# Designing a minibinder against Veg

A tyrosine, set beside a proline in a loop between two strands, is the most distinctive residue of this site on the bacterial Veg protein. The structures and binding outcomes described here were all computed, and none was measured in an assay.

Target sequence: MPTTIAQIKEKMEDQIGSKITLVAQTGRKRQTEHTGVLSELYPAVFVVDLEDADHSFDRVSYSYTDILTHTVEVEFL

Starting 90-residue minibinder: PSEEEKVLKELVEELKKGGKEIEGEARKRGDLVTVWLGILRKDFERLKKRLRKNKDLKVKVQEPGKYNFVFFMREKDFDEFIKILREVMQ

A model of the two together, with the target as the first chain:
Amino acid sequence: MPTTIAQIKEKMEDQIGSKITLVAQTGRKRQTEHTGVLSELYPAVFVVDLEDADHSFDRVSYSYTDILTHTVEVEFL
Amino acid sequence: PSEEEKVLKELVEELKKGGKEIEGEARKRGDLVTVWLGILRKDFERLKKRLRKNKDLKVKVQEPGKYNFVFFMREKDFDEFIKILREVMQ
């Protein structure tokens, strides 16, 4: 598994357009699970188009740091 | 590159030359425009306040990081977003 931001970004670059599953920690012992398409990479964050998303408002973003700290877990499908 | 991508890139470079702490990229896909900004939290809070005051402007705001913010909007809303961003960062 990638252990640096650079390695995480490199792996994400290889997976643009791929369907992924995200599990994000959202509070006290709460998790949010999303499935969608990894659509855009920005210098510090990435964007996922949610499954069954209509246009601009069914997208989520997370930082690469969140992957590094396991605040967000990503599975590439 | 799209016009929105060029406009944001030019604005970010202009603001950097003015000494502002800002990074940013915009991308357009169909009618959807996404803007990522790396800015100070104080500037983000001012921006968010201004965006919320404009009832005709539909911008979804996300805070994936401490200094990293993402804005989703339709292309018709981009020019007003840029106007507000410029005013906030002046």
């Amino acid at each position: 598994m990638p252990t640096t931001i650079a390695q995480i970004k490199e792996k994400m670059e290889d997976q643009i357009g791929s369907k992924i599953t995200l599990v994000a920690q959202t509070g006290r012992k709460r998790q949010t699970e999303h499935t969608g398409v990894l659509s855009e990479l920005y210098p510090a964050v990435f964007v996922v188009d949610l499954e069954d998303a209509d246009h601009s408002f069914d997208r989520v973003s997370y930082s690469y740091t969140d992957i590094l700290t396991h605040t967000v877990e990503v599975e590439f499908l | 590159p799209s016009e929105e991508e060029k406009v944001l890139k030019e604005l970010v470079e202009e603001l950097k030359k003015g000494g502002k702490e800002i990074e940013g990229e915009a991308r357009k896909r169909g009618d959807l425009v996404t803007v990522w900004l790396g800015i100070l939290r104080k500037d983000f809070e001012r921006l968010k306040k201004r965006l919320r005051k404009n009832k005709d402007l539909k911008v979804k705001v996300q805070e994936p990081g401490k200094y990293n913010f993402v804005f989703f909007m339709r292309e018709k809303d981009f020019d007003e977003f840029i106007k507000i961003l410029r005013e906030v960062m002046q």

The binder laid its four-stranded sheet against that tyrosine, target Tyr42, and the neighboring strands carrying target Glu40, Val45 and Arg59. Each candidate made substitutions in the working design, meaning the best binder so far, and was compared with it.

## 1. Gln62 to Arg, Pro64 to Leu

Binder Gln62 hydrogen-bonded to target Arg59 and Ser61, while Pro64, in a loop, rested on target Val45, Ser61 and Tyr62. For this binder, the pair was predicted to hinder binding. Leucine kept proline's partners, but arginine reached only target Ser61. Lost hydrogen bonding or a looser loop could explain it.

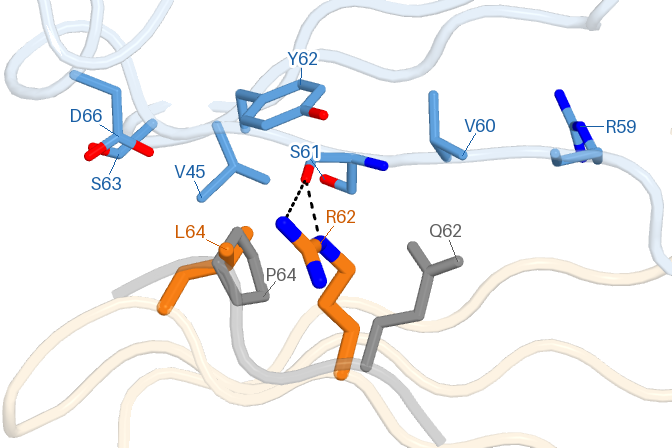
Gln62 to Arg and Pro64 to Leu near target Val45, Arg59 and Ser61, with old side chains gray, new ones orange and target residues blue. These views use one predicted model apiece and draw its polar contacts as dashes; some don't hold up in repeat predictions, and the text doesn't count them.

## 2. Glu25 to Phe, Leu32 to His, Gln62 to Ser

Besides Gln62, these replaced Glu25, which lay against target Tyr42 and Pro43, and Leu32, against target Arg59. Together they yielded a far looser predicted binder. No reliable pose emerged, so the cause remained unclear.

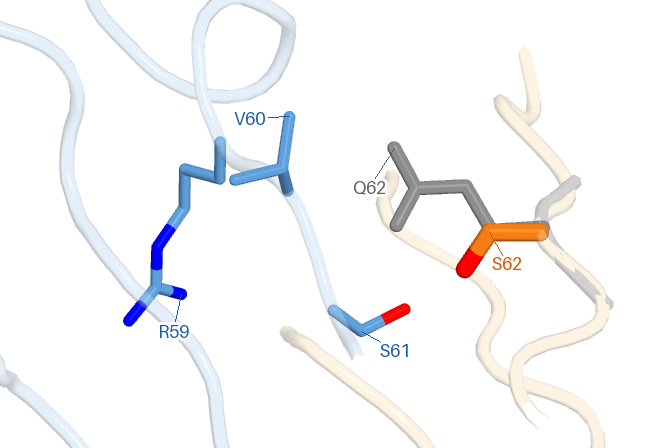
Gln62 to Ser, overlaid on the earlier design's pose, near target Arg59, Val60 and Ser61.

## 3. Val70 to Thr

Binder Val70 sat against target Ser61. With threonine, the binder was expected to bind about as well as before. The similarly shaped side chain added a hydrogen bond to that serine, perhaps only repaying the cost of shedding water. Valine stayed.

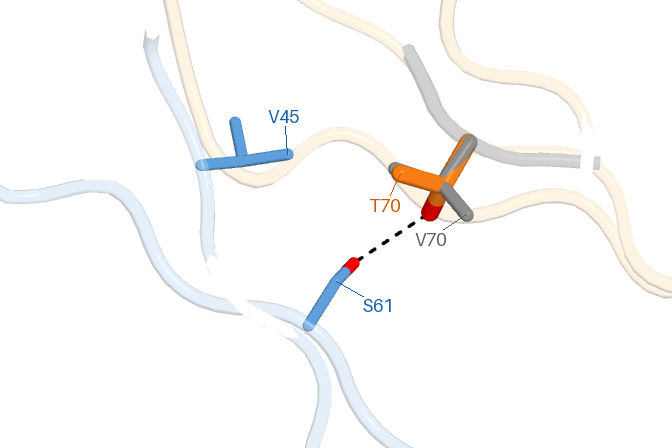
Val70 to Thr near target Val45 and Ser61.

## 4. Leu32 to Asp, Gly65 to Ser

Leu32 leaned on target Arg59, and Gly65 had no steady contact. My read of the prediction was a probable gain in affinity, and both were carried forward. Asp32 made no stable contact and Ser65 only grazed target Ser63, which explained little, though a negative charge near target Arg59 may have helped.

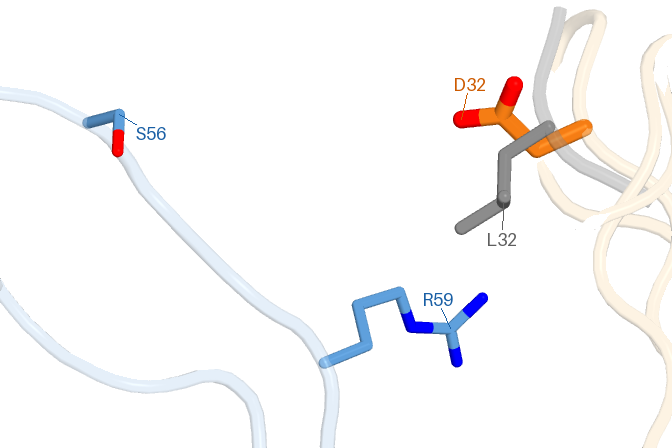
Leu32 to Asp near target Ser56 and Arg59.

## 5. Trp36 to Ile, Asn68 to Tyr, Phe72 to Glu

Binder Trp36 covered target Tyr42, Pro43 and Val45; Asn68 met target Val45; Phe72 lay on target Val47 and Arg59. The substitutions left the modelled hold far looser, with no dependable pose. Removing both aromatic rings plausibly stripped the interface of its hydrophobic center.

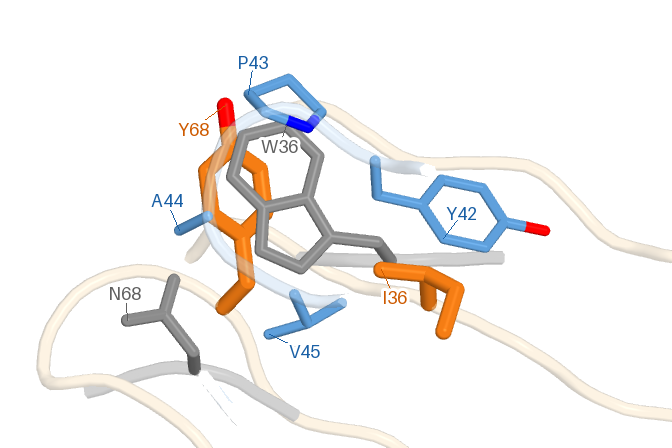
Trp36 to Ile and Asn68 to Tyr near target Tyr42, Pro43 and Val45.

## 6. Glu25 to Leu, Arg29 to Gly, Gln62 to Ser

Binder Arg29 formed a salt bridge with target Asp49, while Glu25 and Gln62 had their original partners. Predicted binding showed a large loss against the working design. Glycine abandoned the bridge, Leu25 missed target Pro43, and Ser62 reached only target Ser61. Any of these could have contributed.

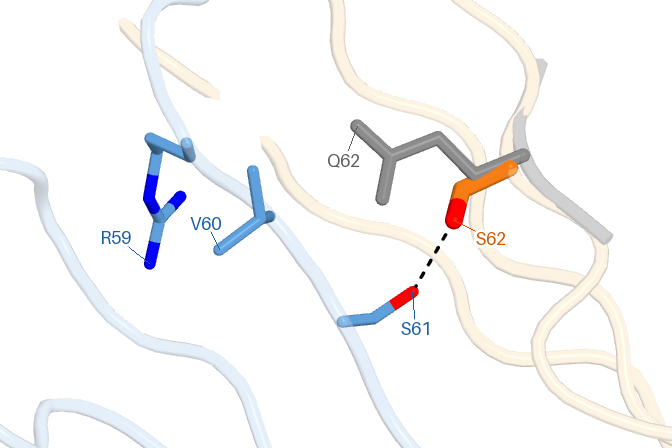
Gln62 to Ser near target Arg59, Val60 and Ser61.

## 7. Arg29 to Tyr, Pro64 to Arg

Arg29 paired with target Asp49, and Pro64 nestled against target Val45 and Tyr62. For this binder, the combination greatly hindered predicted binding and left the pose uncertain. It probably sacrificed both a charge pair and a compact fit.

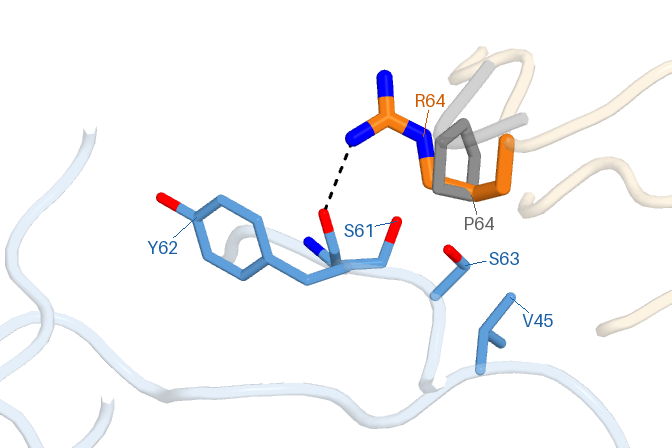
Pro64 to Arg near target Val45, Ser61 and Tyr62.

## 8. Gln62 to Phe, Asn68 to Gln

Gln62 hydrogen-bonded to the target's strand, and Asn68 touched target Val45. These substitutions yielded a much looser computed binder with no trustworthy pose. Phenylalanine's side chain cannot make glutamine's hydrogen bonds, although the longer Gln68 may also have mattered.

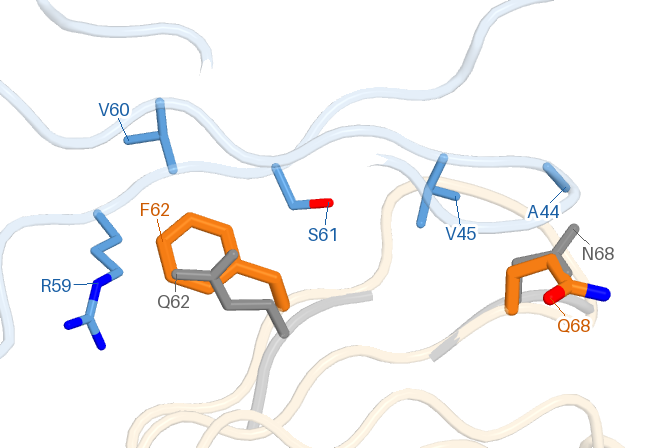
Gln62 to Phe and Asn68 to Gln near target Val45, Arg59 and Ser61.

## 9. Pro64 to Phe

Pro64 fitted against target Val45, Ser61 and Tyr62. With phenylalanine, the binder ended up binding far worse in the prediction. Both the new ring and binder Asn68 lost target Val45, and hydrogen bonds shifted elsewhere, suggesting that the bulk displaced the binder.

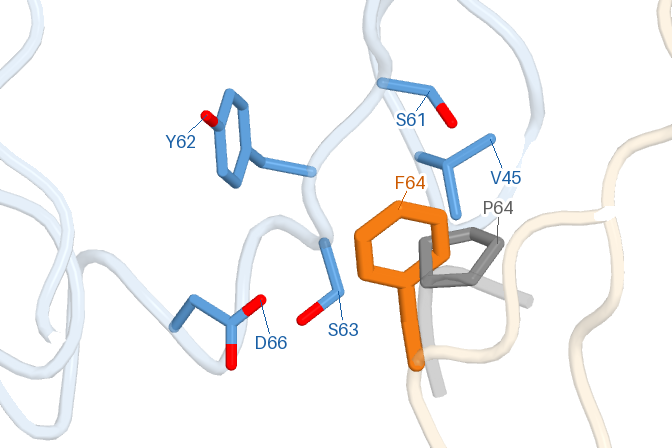
Pro64 to Phe near target Val45, Ser61 and Tyr62.

## 10. Glu25 to Lys, Arg29 to Glu

These reversed the charges of Glu25, on target Tyr42 and Pro43, and Arg29, opposite target Asp49. I read the prediction as a likely loss in affinity. Lys25 kept only the tyrosine, while Glu29 gave up the bridge and approached target Glu40, probably meeting repulsion.

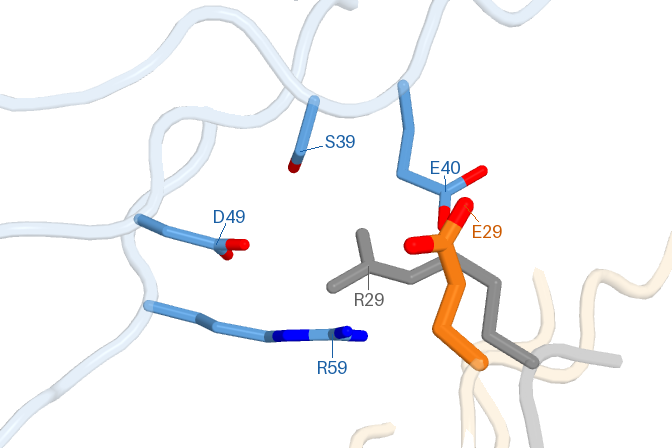
Arg29 to Glu near target Glu40, Asp49 and Arg59.

## 11. Glu3 to Pro, Lys17 to Ala, Arg27 to Leu

Glu3 and Lys17 were helix residues without steady target contacts; Arg27 touched target Tyr42 and hydrogen-bonded to the backbone of target Leu41. The trio left the predicted hold tighter and entered the working design. Leu27 and binder Arg29 now both lay against target Glu40. That repacking may have helped, but helix effects could not be excluded.

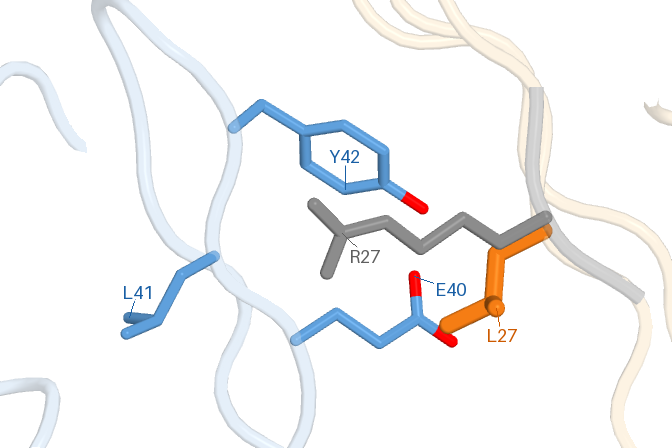
Arg27 to Leu near target Glu40, Leu41 and Tyr42.

## 12. Asn68 to Thr

Asn68 rested on target Val45. When binding was computed, this candidate fell behind the working design. Threonine still touched the valine, so contacts did not explain the loss; its branching close to the backbone may have fitted poorly.

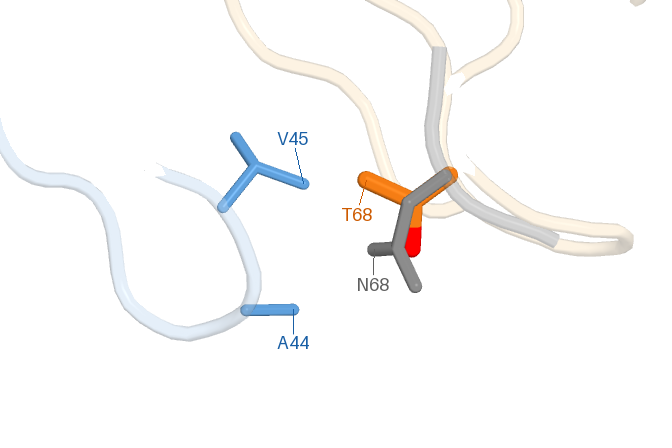
Asn68 to Thr near target Ala44 and Val45.

## 13. Thr34 to Tyr

Binder Thr34 hydrogen-bonded to target Glu40 and Arg59 and touched target Tyr42. For this binder, tyrosine was predicted to hinder binding severely. No convincing pose remained, presumably because the large ring could not occupy this small polar space.

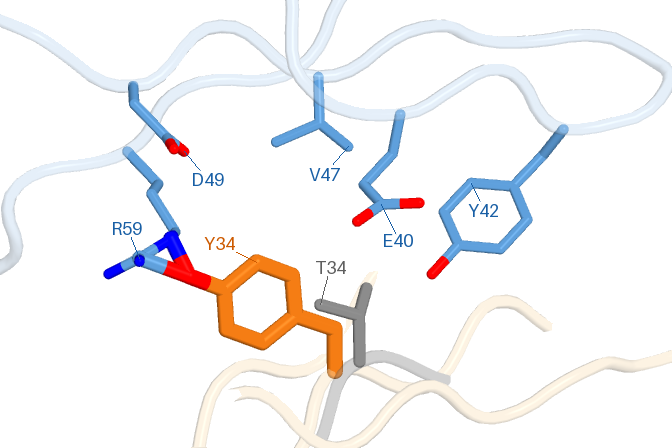
Thr34 to Tyr near target Glu40, Tyr42 and Arg59.

## 14. Leu27 to Met

Leu27 lay against target Glu40. Methionine yielded a predicted binder equivalent to the working design. It also reached target Tyr42, but that extra contact apparently added little, and leucine was retained.

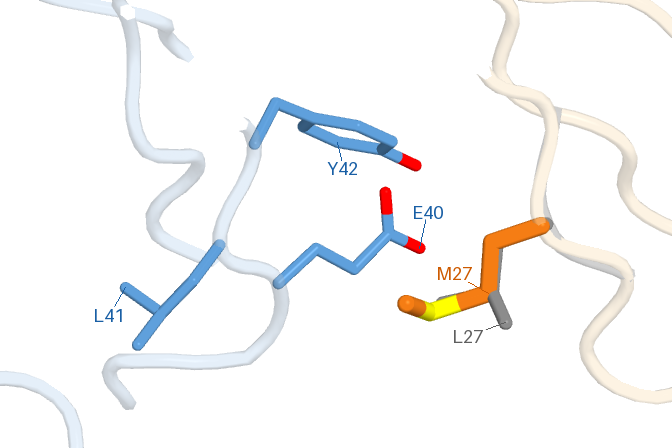
Leu27 to Met near target Glu40, Leu41 and Tyr42.

## 15. Arg29 to Gln

Arg29 by now formed salt bridges with target Glu40 and Asp49. With glutamine, the binder was expected to bind worse. A hydrogen bond to target Glu40 replaced the bridges, suggesting that this acidic patch preferred positive charge to polarity alone.

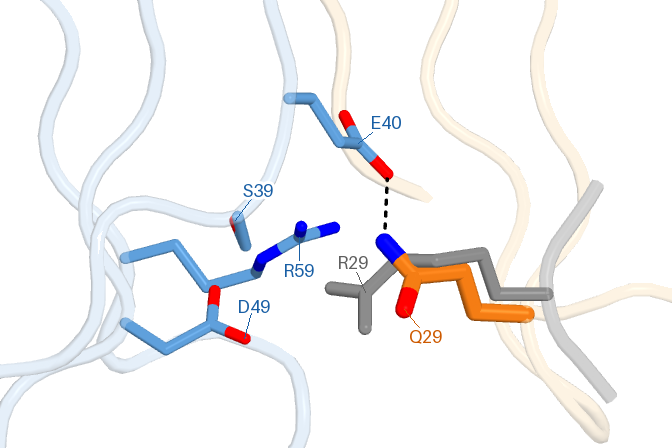
Arg29 to Gln near target Glu40, Asp49 and Arg59.

## 16. Pro1 to Met, Asn68 to Asp

Pro1 had no steady contact, and Asn68 touched target Val45. My read of the prediction was probably no real difference, and neither was kept. Aspartate preserved the contact and, unlike threonine, asparagine's shape, hinting that shape mattered more than charge here.

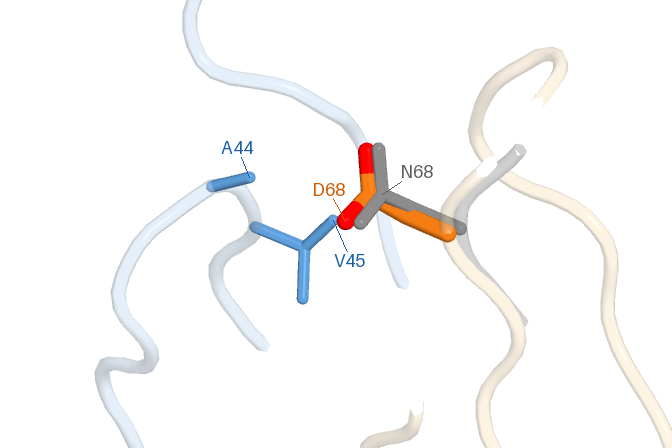
Asn68 to Asp near target Ala44 and Val45.

## 17. Tyr67 to Gly

Binder Tyr67 sat in a loop without steadily touching the target. Glycine left the modelled hold tighter and was carried forward. It made no contact itself, but binder Arg29 gained a hydrogen bond to target Ser39, Lys60 a salt bridge with target Asp58, and the Val33 backbone a hydrogen bond to target Arg59. Binder Gln62 lost its bond to that arginine's backbone. A more pliable loop may have let the sheet settle.

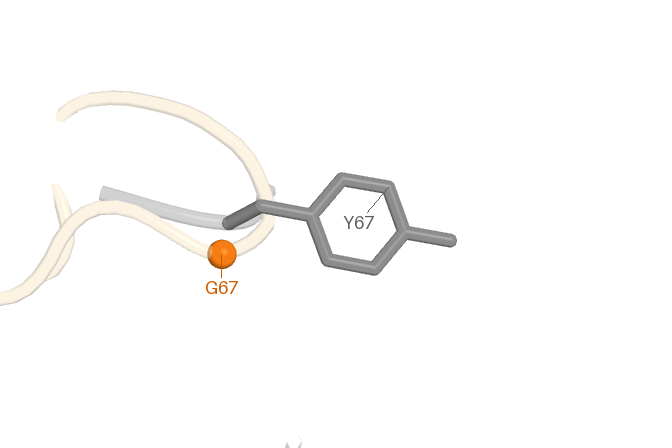
Tyr67 to Gly, with no target residue close enough to be drawn.

## 18. Ala26 to Ile, Lys60 to Asp, Met73 to Trp

Ala26 brushed target Tyr42, Lys60 paired with target Asp58, and Met73 bonded through its backbone to target Arg59. Computed binding showed a loss relative to the working design. Trp73 kept the backbone bond, but Ile26 lost contact and Asp60 gave up the bridge. A salt bridge that binder Asp32 had by then formed with target Arg59 also vanished. Poorer charge matching was a plausible cause.

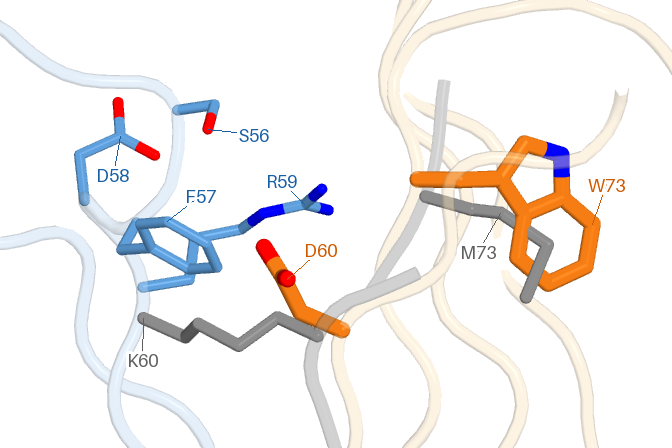
Lys60 to Asp and Met73 to Trp near target Phe57, Asp58 and Arg59.

## 19. Pro64 to Tyr

Pro64 still sat against target Val45, Ser61 and Tyr62. For this binder, tyrosine strongly hindered predicted binding. Like phenylalanine, it lost the valine, and binder Asp32 and Val33 let go of target Arg59, again suggesting displacement.

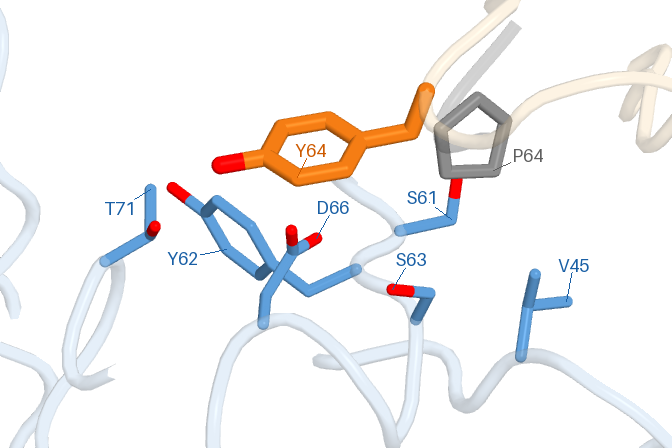
Pro64 to Tyr near target Val45, Ser61 and Tyr62.

## The resulting design

Candidate 17 was the best overall, with a confidently modelled interface and far better predicted binding than the start. It carried Glu3 to Pro, Lys17 to Ala, Arg27 to Leu, Leu32 to Asp, Gly65 to Ser and Tyr67 to Gly.

Final sequence: PSPEEKVLKELVEELKAGGKEIEGEALKRGDDVTVWLGILRKDFERLKKRLRKNKDLKVKVQEPSKGNFVFFMREKDFDEFIKILREVMQ

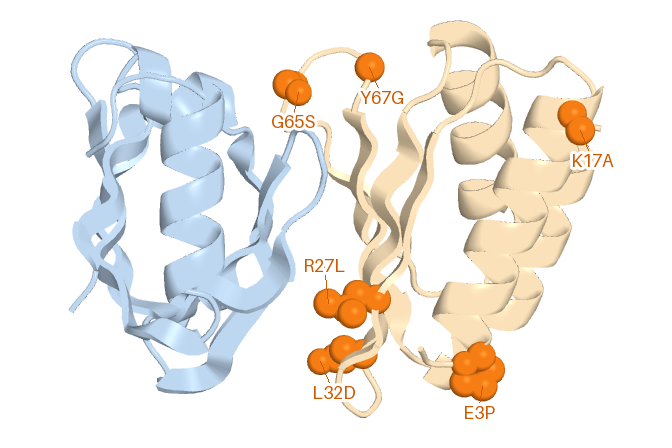
The final complex, with the target pale blue, the binder pale orange and side chains differing from the start as orange spheres.

## What the target wants

The predictions favored a binder with arginine at 29 facing target Glu40 and Asp49, small polar threonine at 34 between target Glu40 and Arg59, and compact proline at 64 against target Val45 and Tyr62. Glycine was preferred to tyrosine at loop position 67. Position 27 accepted leucine or methionine, 68 asparagine or aspartate, and 70 valine or threonine.

Other preferences rested on combined substitutions and were less certain: binder Trp36 over target Tyr42 and Pro43, Phe72 over target Val47, Glu25 beside target Pro43, Gln62 hydrogen-bonding to target Ser61, and Asp32 and Lys60 opposite target Arg59 and Asp58, respectively.

The predictions argued against aromatic bulk at binder positions 34 and 64, threonine at 68, and removing the positive charge at 29.